A phenylalanine on one helix of Deferribacter acylphosphatase lies at the centre of a greasy patch, with charged side chains and a loop running off to one side. The binder facing this surface is an antibody Fv.

The target sequence: MYKRLHAVVFGKVQGVGYRAFIYDKALSLGLKGFVKNLPDGTVEIEAEGDEIYLFQLLDKAKKGTPLTNVTNVDFKIYDDLKGYTTFKIAY

The starting Fv: VH: DVQLQESGPSLVKPSQTLSLTCSVTGDSITGDSWSWIRKFPGNRLEYMGYVSPNGSTDYNPSLKSRISITRDTSKNQYYLDLNSVTTEDTATYYCANQDLDYWGQGTLVTVSA VL: DIVLTQSPATLSVTPGNSVSLSCRASQSVYLLLHWYQQKSHESPRLLIKYALLRVSGIPSRFSGSGSGTDFTLSINSVETEDFGMYFCQQSLGDIGTFGGGTKLEIK

Here is the predicted structure of the unmutated complex.
Amino acid sequence: MYKRLHAVVFGKVQGVGYRAFIYDKALSLGLKGFVKNLPDGTVEIEAEGDEIYLFQLLDKAKKGTPLTNVTNVDFKIYDDLKGYTTFKIAY
Amino acid sequence: DVQLQESGPSLVKPSQTLSLTCSVTGDSITGDSWSWIRKFPGNRLEYMGYVSPNGSTDYNPSLKSRISITRDTSKNQYYLDLNSVTTEDTATYYCANQDLDYWGQGTLVTVSA
Amino acid sequence: DIVLTQSPATLSVTPGNSVSLSCRASQSVYLLLHWYQQKSHESPRLLIKYALLRVSGIPSRFSGSGSGTDFTLSINSVETEDFGMYFCQQSLGDIGTFGGGTKLEIK
Repeated sequence: MYKRLHAVVFGKVQGVGYRAFIYDKALSLGLKGFVKNLPDGTVEIEAEGDEIYLFQLLDKAKKGTPLTNVTNVDFKIYDDLKGYTTFKIAY
Repeated sequence: DVQLQESGPSLVKPSQTLSLTCSVTGDSITGDSWSWIRKFPGNRLEYMGYVSPNGSTDYNPSLKSRISITRDTSKNQYYLDLNSVTTEDTATYYCANQDLDYWGQGTLVTVSA
Repeated sequence: DIVLTQSPATLSVTPGNSVSLSCRASQSVYLLLHWYQQKSHESPRLLIKYALLRVSGIPSRFSGSGSGTDFTLSINSVETEDFGMYFCQQSLGDIGTFGGGTKLEIK
């Protein structure tokens, strides 16, 4: 089922290559949307695609990389789509 | 291509510390989270905890502060220390990656006087 | 804690027949539910990930369904090599929990 995931990632996640990591995973899963740093030090992820791939992205987002420290991920799944056609790093 | 192997004592006395090693080959341990799971007599599985790519840990609350999971990235190994064991800790201990698609073969540890 | 309840505890089946194994979660785990097989003297083997995705190399007679709190592992035309223990496991929590298992045995 085609859904929209919105997530906010907490921890040591800015300035450590985290957005590039999410970008690479989202592309490999065929997902559309964006990843960006928020002013409060968190990372916002929005992704659209098949629900099964959205949860695979969420699992990778929780794991992170050796340079990151993910302490929490708040997320919601939505039925309404914004219609993204690419996945990009936003600013 | 990723292989895990547990090693350590098969017999531990009550009140001692159970210490196990997992040796990982075929991939670097800094690229994944690495778990310890145990299977009790009677076939119940318990997820014990993990160490993440950055070295931080999270533990099953049922093990309270008895558990410690550490690693040595230069040896590509990670470790389980379980303190103050009782006969209730008799189990087969497995190491596994976070997604639980690579498992060691398991090692039986008996806690007995 | 997220509790996973598997039923039945034991399922006796004649090879060639089909079976369904149930896993119910105490709260929604979305699609973060995975199925494992463990035969005697072997390590657990991942069969189905994310409730629905059969792992590469797993026979097509295995399939998963469900989401949220109710999940099913289906084995179409059980073969003698399929007998053993089956576990579900959730990955929504930081510490994943396992169900109590279903023993699949020959009738």

The structures are all computed, and each effect on binding comes from a calculation on the interface rather than from an experiment. Heavy and light chain residues carry H: and L:, numbered sequentially along each chain rather than by an antibody scheme, and target residues have no prefix.

That phenylalanine is F55. At the start, L:Y30, L:L31, L:L32 and L:Y50 gather around it, while the heavy chain meets K60, K63 and the loop from T65 to N69. Each candidate is built on the reference, the best design so far, and compared with it.

The short version for L:L53F: likely much worse binding. The leucine, in CDR-L2, rests against I52 on the target helix, and with phenylalanine the model finds no convincing placement for the antibody. A rigid ring may be too bulky here, though there is no reliable structure to confirm a clash. The leucine stays.

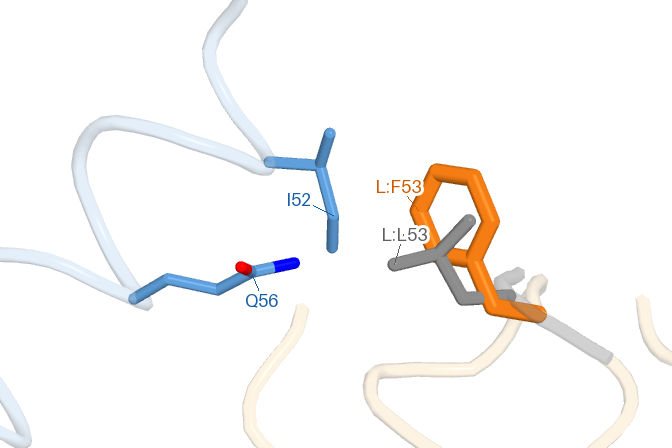
L:L53F beside I52 and Q56, with the old side chain in gray, the new one in orange and target residues in blue. These views use one predicted model apiece and draw its polar contacts as dashes; the text goes by what most predictions agree on, which may be fewer bonds.

With L:Y30N, the binder is expected to bind less tightly. This CDR-L1 tyrosine spans F55 on the helix and F75 on a neighbouring strand, whereas asparagine reaches only F55. A short polar amide is probably a poor cover for two aromatic rings, and the reference keeps its tyrosine.

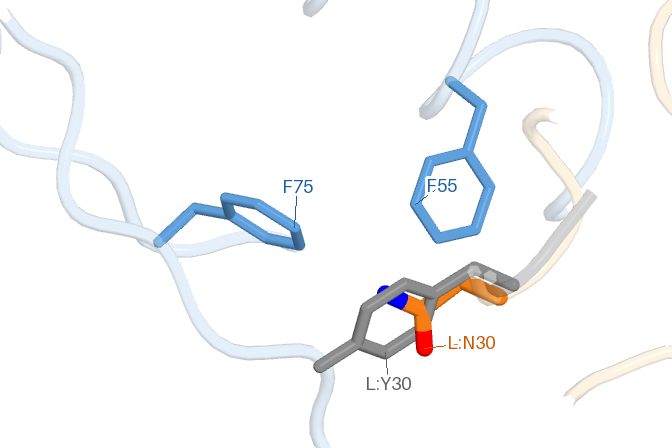
L:Y30N with target residues F55 and F75.

For H:S56R together with L:L92S, the model expects binding to fall. In CDR-H2, a serine that grazes N69 becomes an arginine that hydrogen-bonds to the V70 backbone. In CDR-L3, position 92 keeps its backbone hydrogen bond to K62 but gives up its packing on F75. Uncovering F75 again is a plausible cost, although the two mutations cannot be separated. Neither is kept.

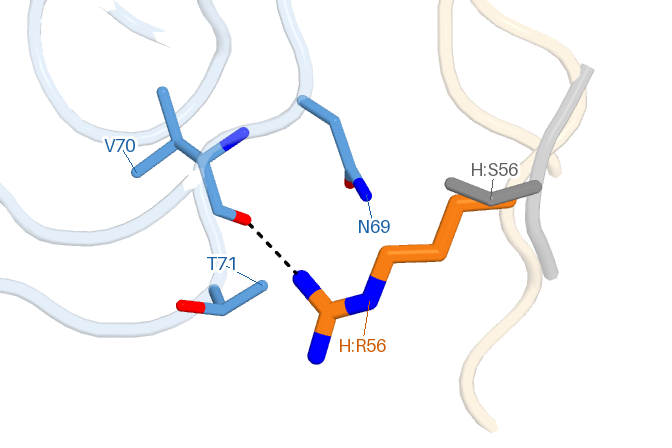
H:S56R with N69, V70 and T71.

The binder is next altered by H:T30L and L:D94N, and its predicted grip on the target tightens. The CDR-H1 threonine only brushes P66, while leucine settles against the proline ring, a natural partner for an aliphatic side chain. Position 94 of the light chain makes no lasting contact in either form. Nearby, H:Q98 comes off K63, and H:D99 gains a salt bridge to that lysine while moving close to the like charge of D59. Better cover of P66 is an attractive explanation, but the gain belongs to the pair, and both enter the reference.

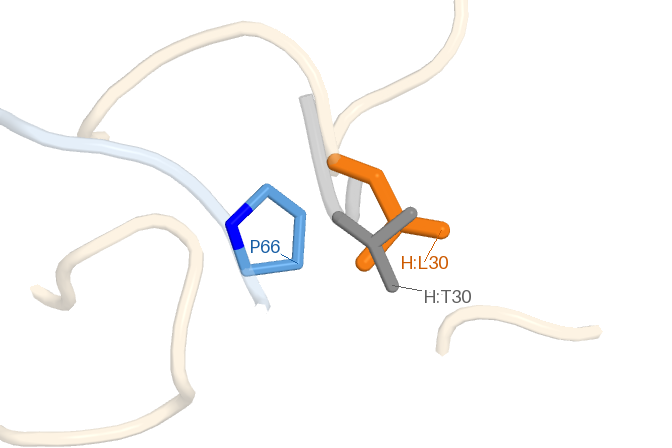
H:T30L next to P66.

The predicted effect of H:D32E with L:Y30W is that binding gets weaker. Tryptophan retains F55 and F75 and extends to I77. The glutamate, however, fails to hold the salt bridge that the CDR-H1 aspartate makes with K63. H:P53 also leaves K63, while H:Q98 returns to it and the L:S91 backbone bonds to K62. I suspect that the longer acid is out of register with the lysine, but the tryptophan may share the blame. The pair is dropped.

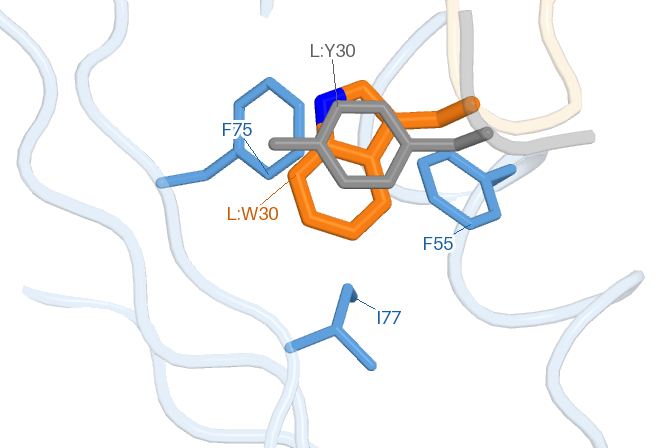
L:Y30W with F55, F75 and I77.

For L:L32N, the short version is a likely steep loss of binding. This CDR-L1 leucine lies against F55, and with asparagine the complex can no longer be modelled with confidence. The two side chains are similar in size, so the likelier problem is an amide placed where the ring needs a nonpolar neighbour. The reference is unchanged.

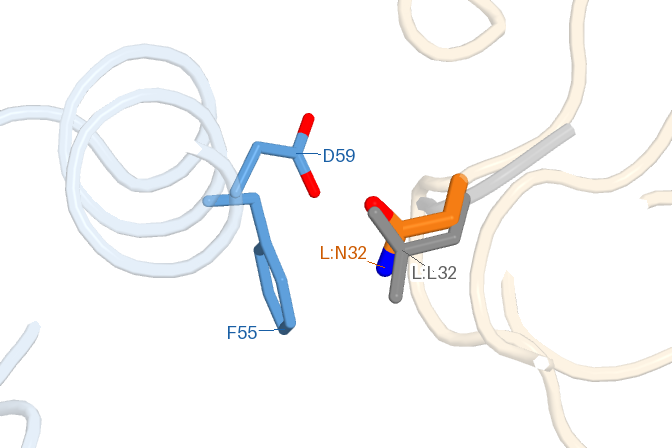
L:L32N with F55 and D59.

With H:D99Q and L:L32F, the binder is expected to bind far less tightly. Neutralizing the CDR-H3 aspartate removes the repulsion from D59, which glutamine merely skims, but also removes its salt bridge to K63. The phenylalanine stays on F55 and spreads to L58 and D59. Broader contact evidently need not mean a better fit: the lost ion pair, a ring crowding the helix, or both could be responsible. Neither mutation goes forward.

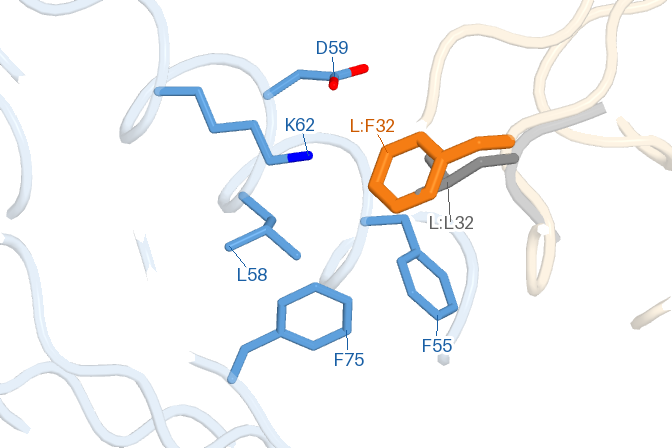
L:L32F with F55, L58, D59, K62 and F75.

For the combination of H:D99Y, L:L31T, L:L32G and L:Y50F, the model expects binding to fall sharply. No trustworthy arrangement of the complex emerges. In the reference, H:D99 pairs with K63, L:L31 covers E51 and F55, and L:L32 covers F55. L:Y50 lies along I52, F55, Q56 and D59, hydrogen-bonding to the last. The mutations remove an acid, much of the aliphatic cover and the tyrosine hydroxyl at once, so none can be singled out. All are discarded.

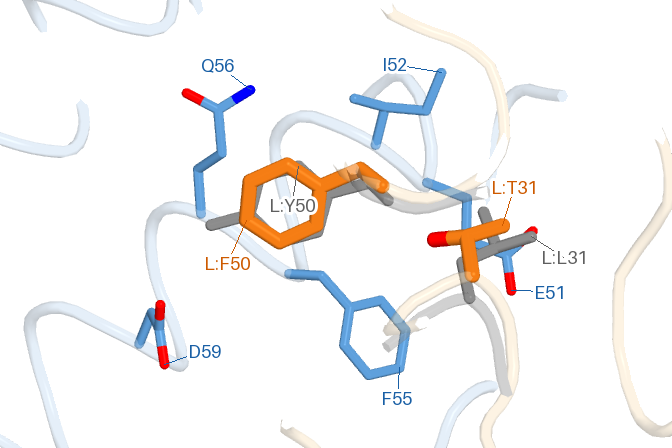
L:Y50F and L:L31T with E51, I52, F55, Q56 and D59.

Altering the binder by H:N54S tightens its modelled grip. The CDR-H2 asparagine packs against P66 and T68 and hydrogen-bonds to the T68 backbone; serine keeps the bond and sheds the packing. Elsewhere, H:D99 eases away from D59 and L:L53 from I52. The smaller side chain may make the same bond with less crowding against the loop. As a lone mutation it earns the credit, and it joins the reference.

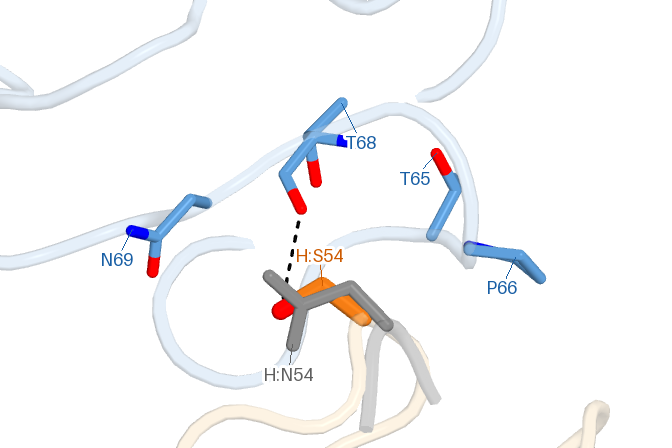
H:N54S with T65, P66, T68 and N69.

The predicted effect of H:S33A with L:G93T is that binding gets stronger. The CDR-H1 serine scarcely meets K63, whereas alanine packs against it. Lysine has a long hydrocarbon stem beneath its charge, which a methyl group can suit better than a hydroxyl. Position 93 in CDR-L3 has no persistent target contact before or after, though replacing glycine could stiffen that loop. The two are carried forward together, their shares unknown.

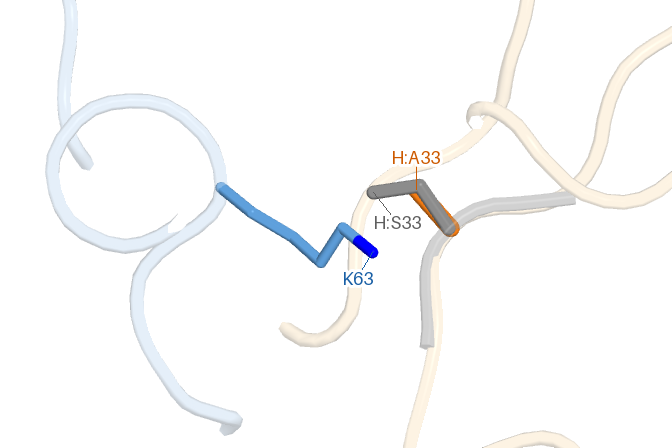
H:S33A beside K63.

The short version for H:S54K plus L:L31I: likely worse binding. Lysine lies against T68 without the serine's backbone hydrogen bond, and the bond that H:S56 makes to N69 in the reference also disappears. Isoleucine touches the same E51, I52 and F55 as leucine, while contact with I52 passes from L:L52 to L:L53. The lost hydrogen bonds are the more visible cost, but the altered branching at position 31 could matter too. The reference stands.

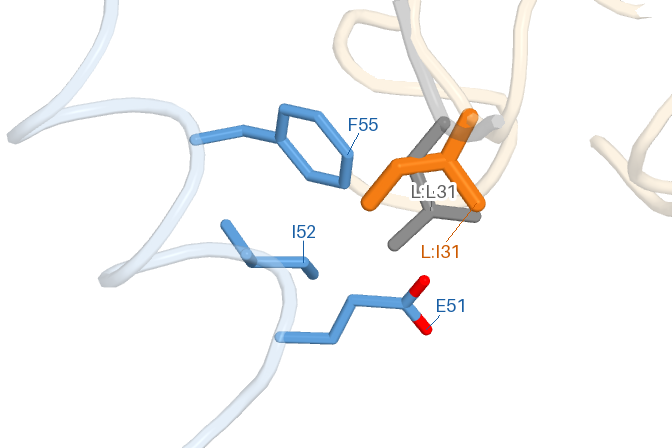
L:L31I with E51, I52 and F55.

With H:S54N and H:Q98R, the binder is expected to hold less tightly. The restored asparagine keeps the T68 backbone bond and adds packing on P66, T68 and N69. In CDR-H3, glutamine lightly touches K63 and arginine finds no stable partner. The result agrees with the earlier preference for serine at 54, though the arginine may contribute. Both are set aside.

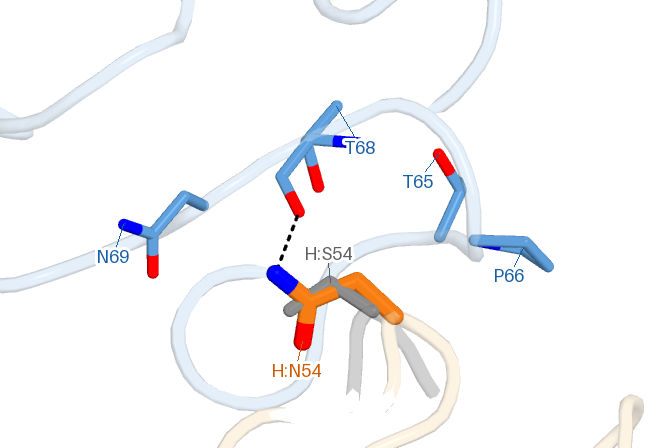
H:S54N with T65, P66, T68 and N69.

For H:A33S, H:S54N, H:T57P and H:Q98R together, the model expects binding to drop. Serine at 33 withdraws to a glancing contact with K63. Asparagine again packs on P66 and T68 and bonds to the T68 backbone, but H:S56 loses N69. Position 57 stays off the target, and the arginine only skims K62 and K63. This candidate undoes parts of two earlier gains, which may be explanation enough, and it is not retained.

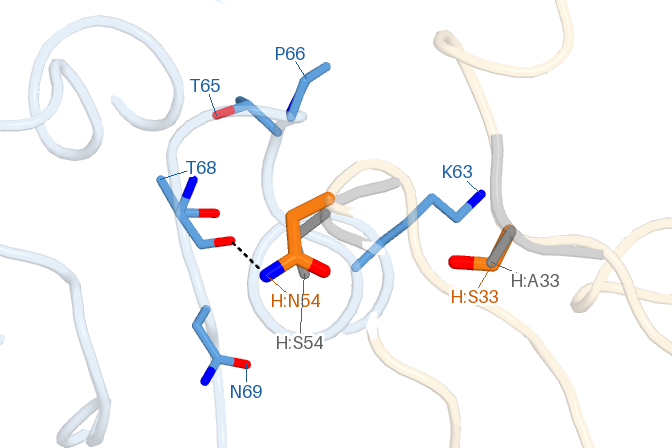
H:S54N and H:A33S with K63, T65, P66, T68 and N69.

The binder is then altered by H:G31S, H:Q98K, L:L53Q and L:V55A, and its grip is predicted to tighten. The clearest change is at light chain position 53, where leucine by now only grazes I52 and Q56, and glutamine packs on I52. A flexible chain with a polar tip may suit this edge better than the ring tried earlier. Lysine at 98 remains marginal to K63, and the other two positions have no regular contact with the target. The contacts explain little of the gain, and the whole set enters the reference.

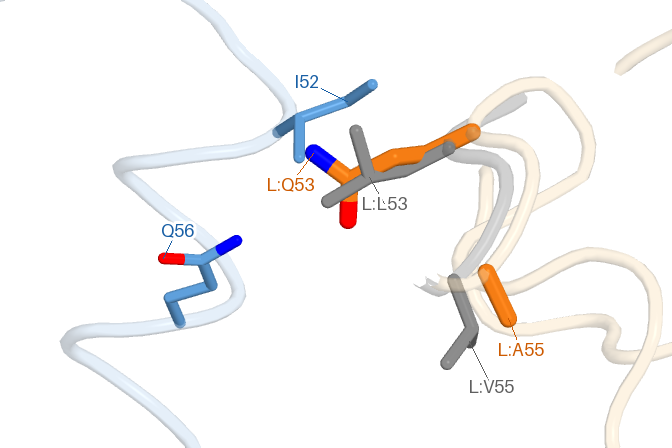
L:L53Q and L:V55A with I52 and Q56.

The expected effect of L:L31H with L:L32M is that binding weakens. Histidine keeps the leucine's contacts with E51 and F55 and adds a hydrogen bond to E51, while methionine still lies on F55. An exposed hydrogen bond competes with water, so it may not repay the exchange of two leucines for a polar ring and a more mobile chain. Both leucines remain.

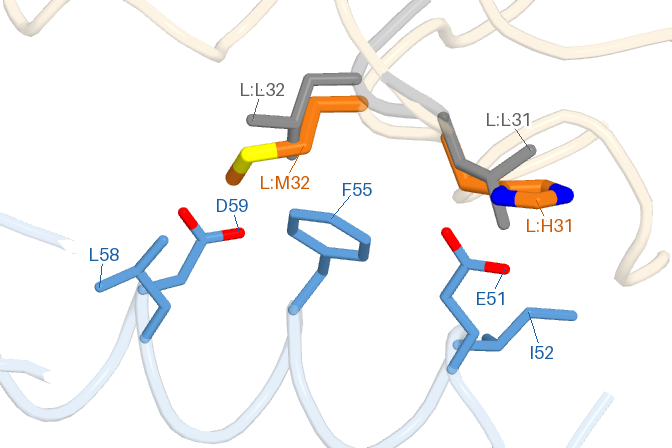
L:L31H and L:L32M with E51, I52, F55, L58 and D59.

For L:L31Y alone, the short version is likely worse binding. Tyrosine touches E51 and F55, as leucine does, and adds I52, so no lost contact accounts for the result. Taken with the other replacements here, it suggests that leucine's shape matters more than extra reach. The reference keeps L:L31.

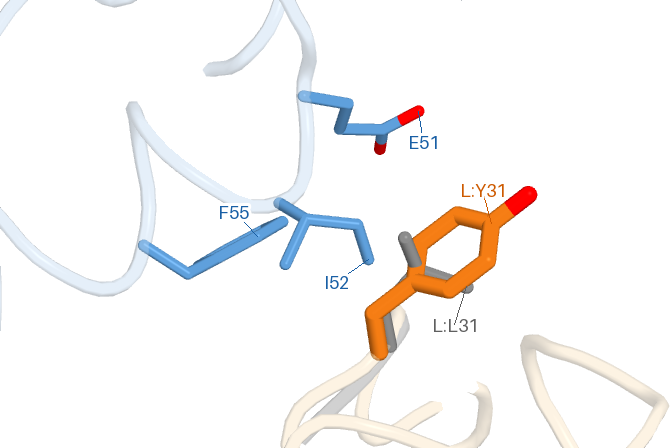
L:L31Y with E51, I52 and F55.

With H:P53Y, the binder is expected to bind much less tightly. The CDR-H2 proline nestles against K63, T65 and P66. Tyrosine keeps these and adds G64, but its neighbours are disturbed: H:L30 leaves P66, and H:S54 abandons the T68 backbone to bond and pack with N69. The large ring, or the loss of proline's backbone restraint, seems to shift the heavy chain on the target loop. The proline is retained.

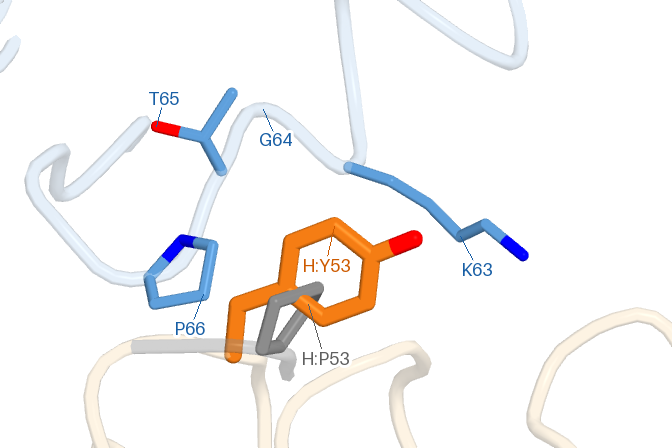
H:P53Y with K63, G64, T65 and P66.

The best design overall is therefore the reference established by H:G31S, H:Q98K, L:L53Q and L:V55A, which also carries H:T30L, H:S33A, H:N54S, L:G93T and L:D94N. Its interface is modelled with confidence, and it is predicted to bind far better than the starting Fv.

Its sequence: VH: DVQLQESGPSLVKPSQTLSLTCSVTGDSILSDAWSWIRKFPGNRLEYMGYVSPSGSTDYNPSLKSRISITRDTSKNQYYLDLNSVTTEDTATYYCANKDLDYWGQGTLVTVSA VL: DIVLTQSPATLSVTPGNSVSLSCRASQSVYLLLHWYQQKSHESPRLLIKYALQRASGIPSRFSGSGSGTDFTLSINSVETEDFGMYFCQQSLTNIGTFGGGTKLEIK

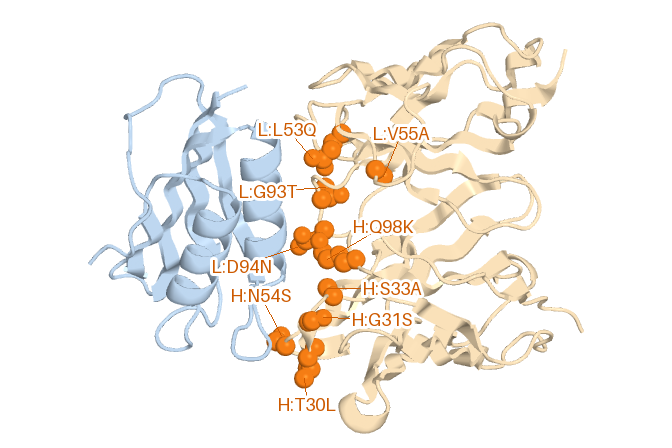
The final complex, with the target in pale blue, the binder in pale orange and side chains that differ from the start as orange spheres.

On the hydrophobic side of this target, the predictions favor leucines at L:31 and L:32 against F55, a tyrosine at L:30 reaching from F55 to F75 and I77, and a leucine at L:92 over F75. L:Y50 runs along the helix and hydrogen-bonds to D59 in the best design, though it is never varied alone. Beside I52, glutamine at L:53 is accommodated and phenylalanine is not.

Around K63 and the following loop, the favored designs offer aspartates at H:32 and H:99 for the lysine's charge, even with D59 nearby, and the compact H:A33 and H:P53 to pack against it. They place a leucine at H:30 on P66, and serines at H:54 and H:56 to bond with the T68 backbone and N69. Of these, only H:P53 and H:S54 are supported by single mutations.

The predictions argue against short polar side chains on the F55 patch, against new aromatic rings at L:31, L:53 or H:53, and, less directly, against giving up a salt bridge to K63. They also warn against chasing contact for its own sake, since several larger side chains touch more of the target in designs predicted to bind worse.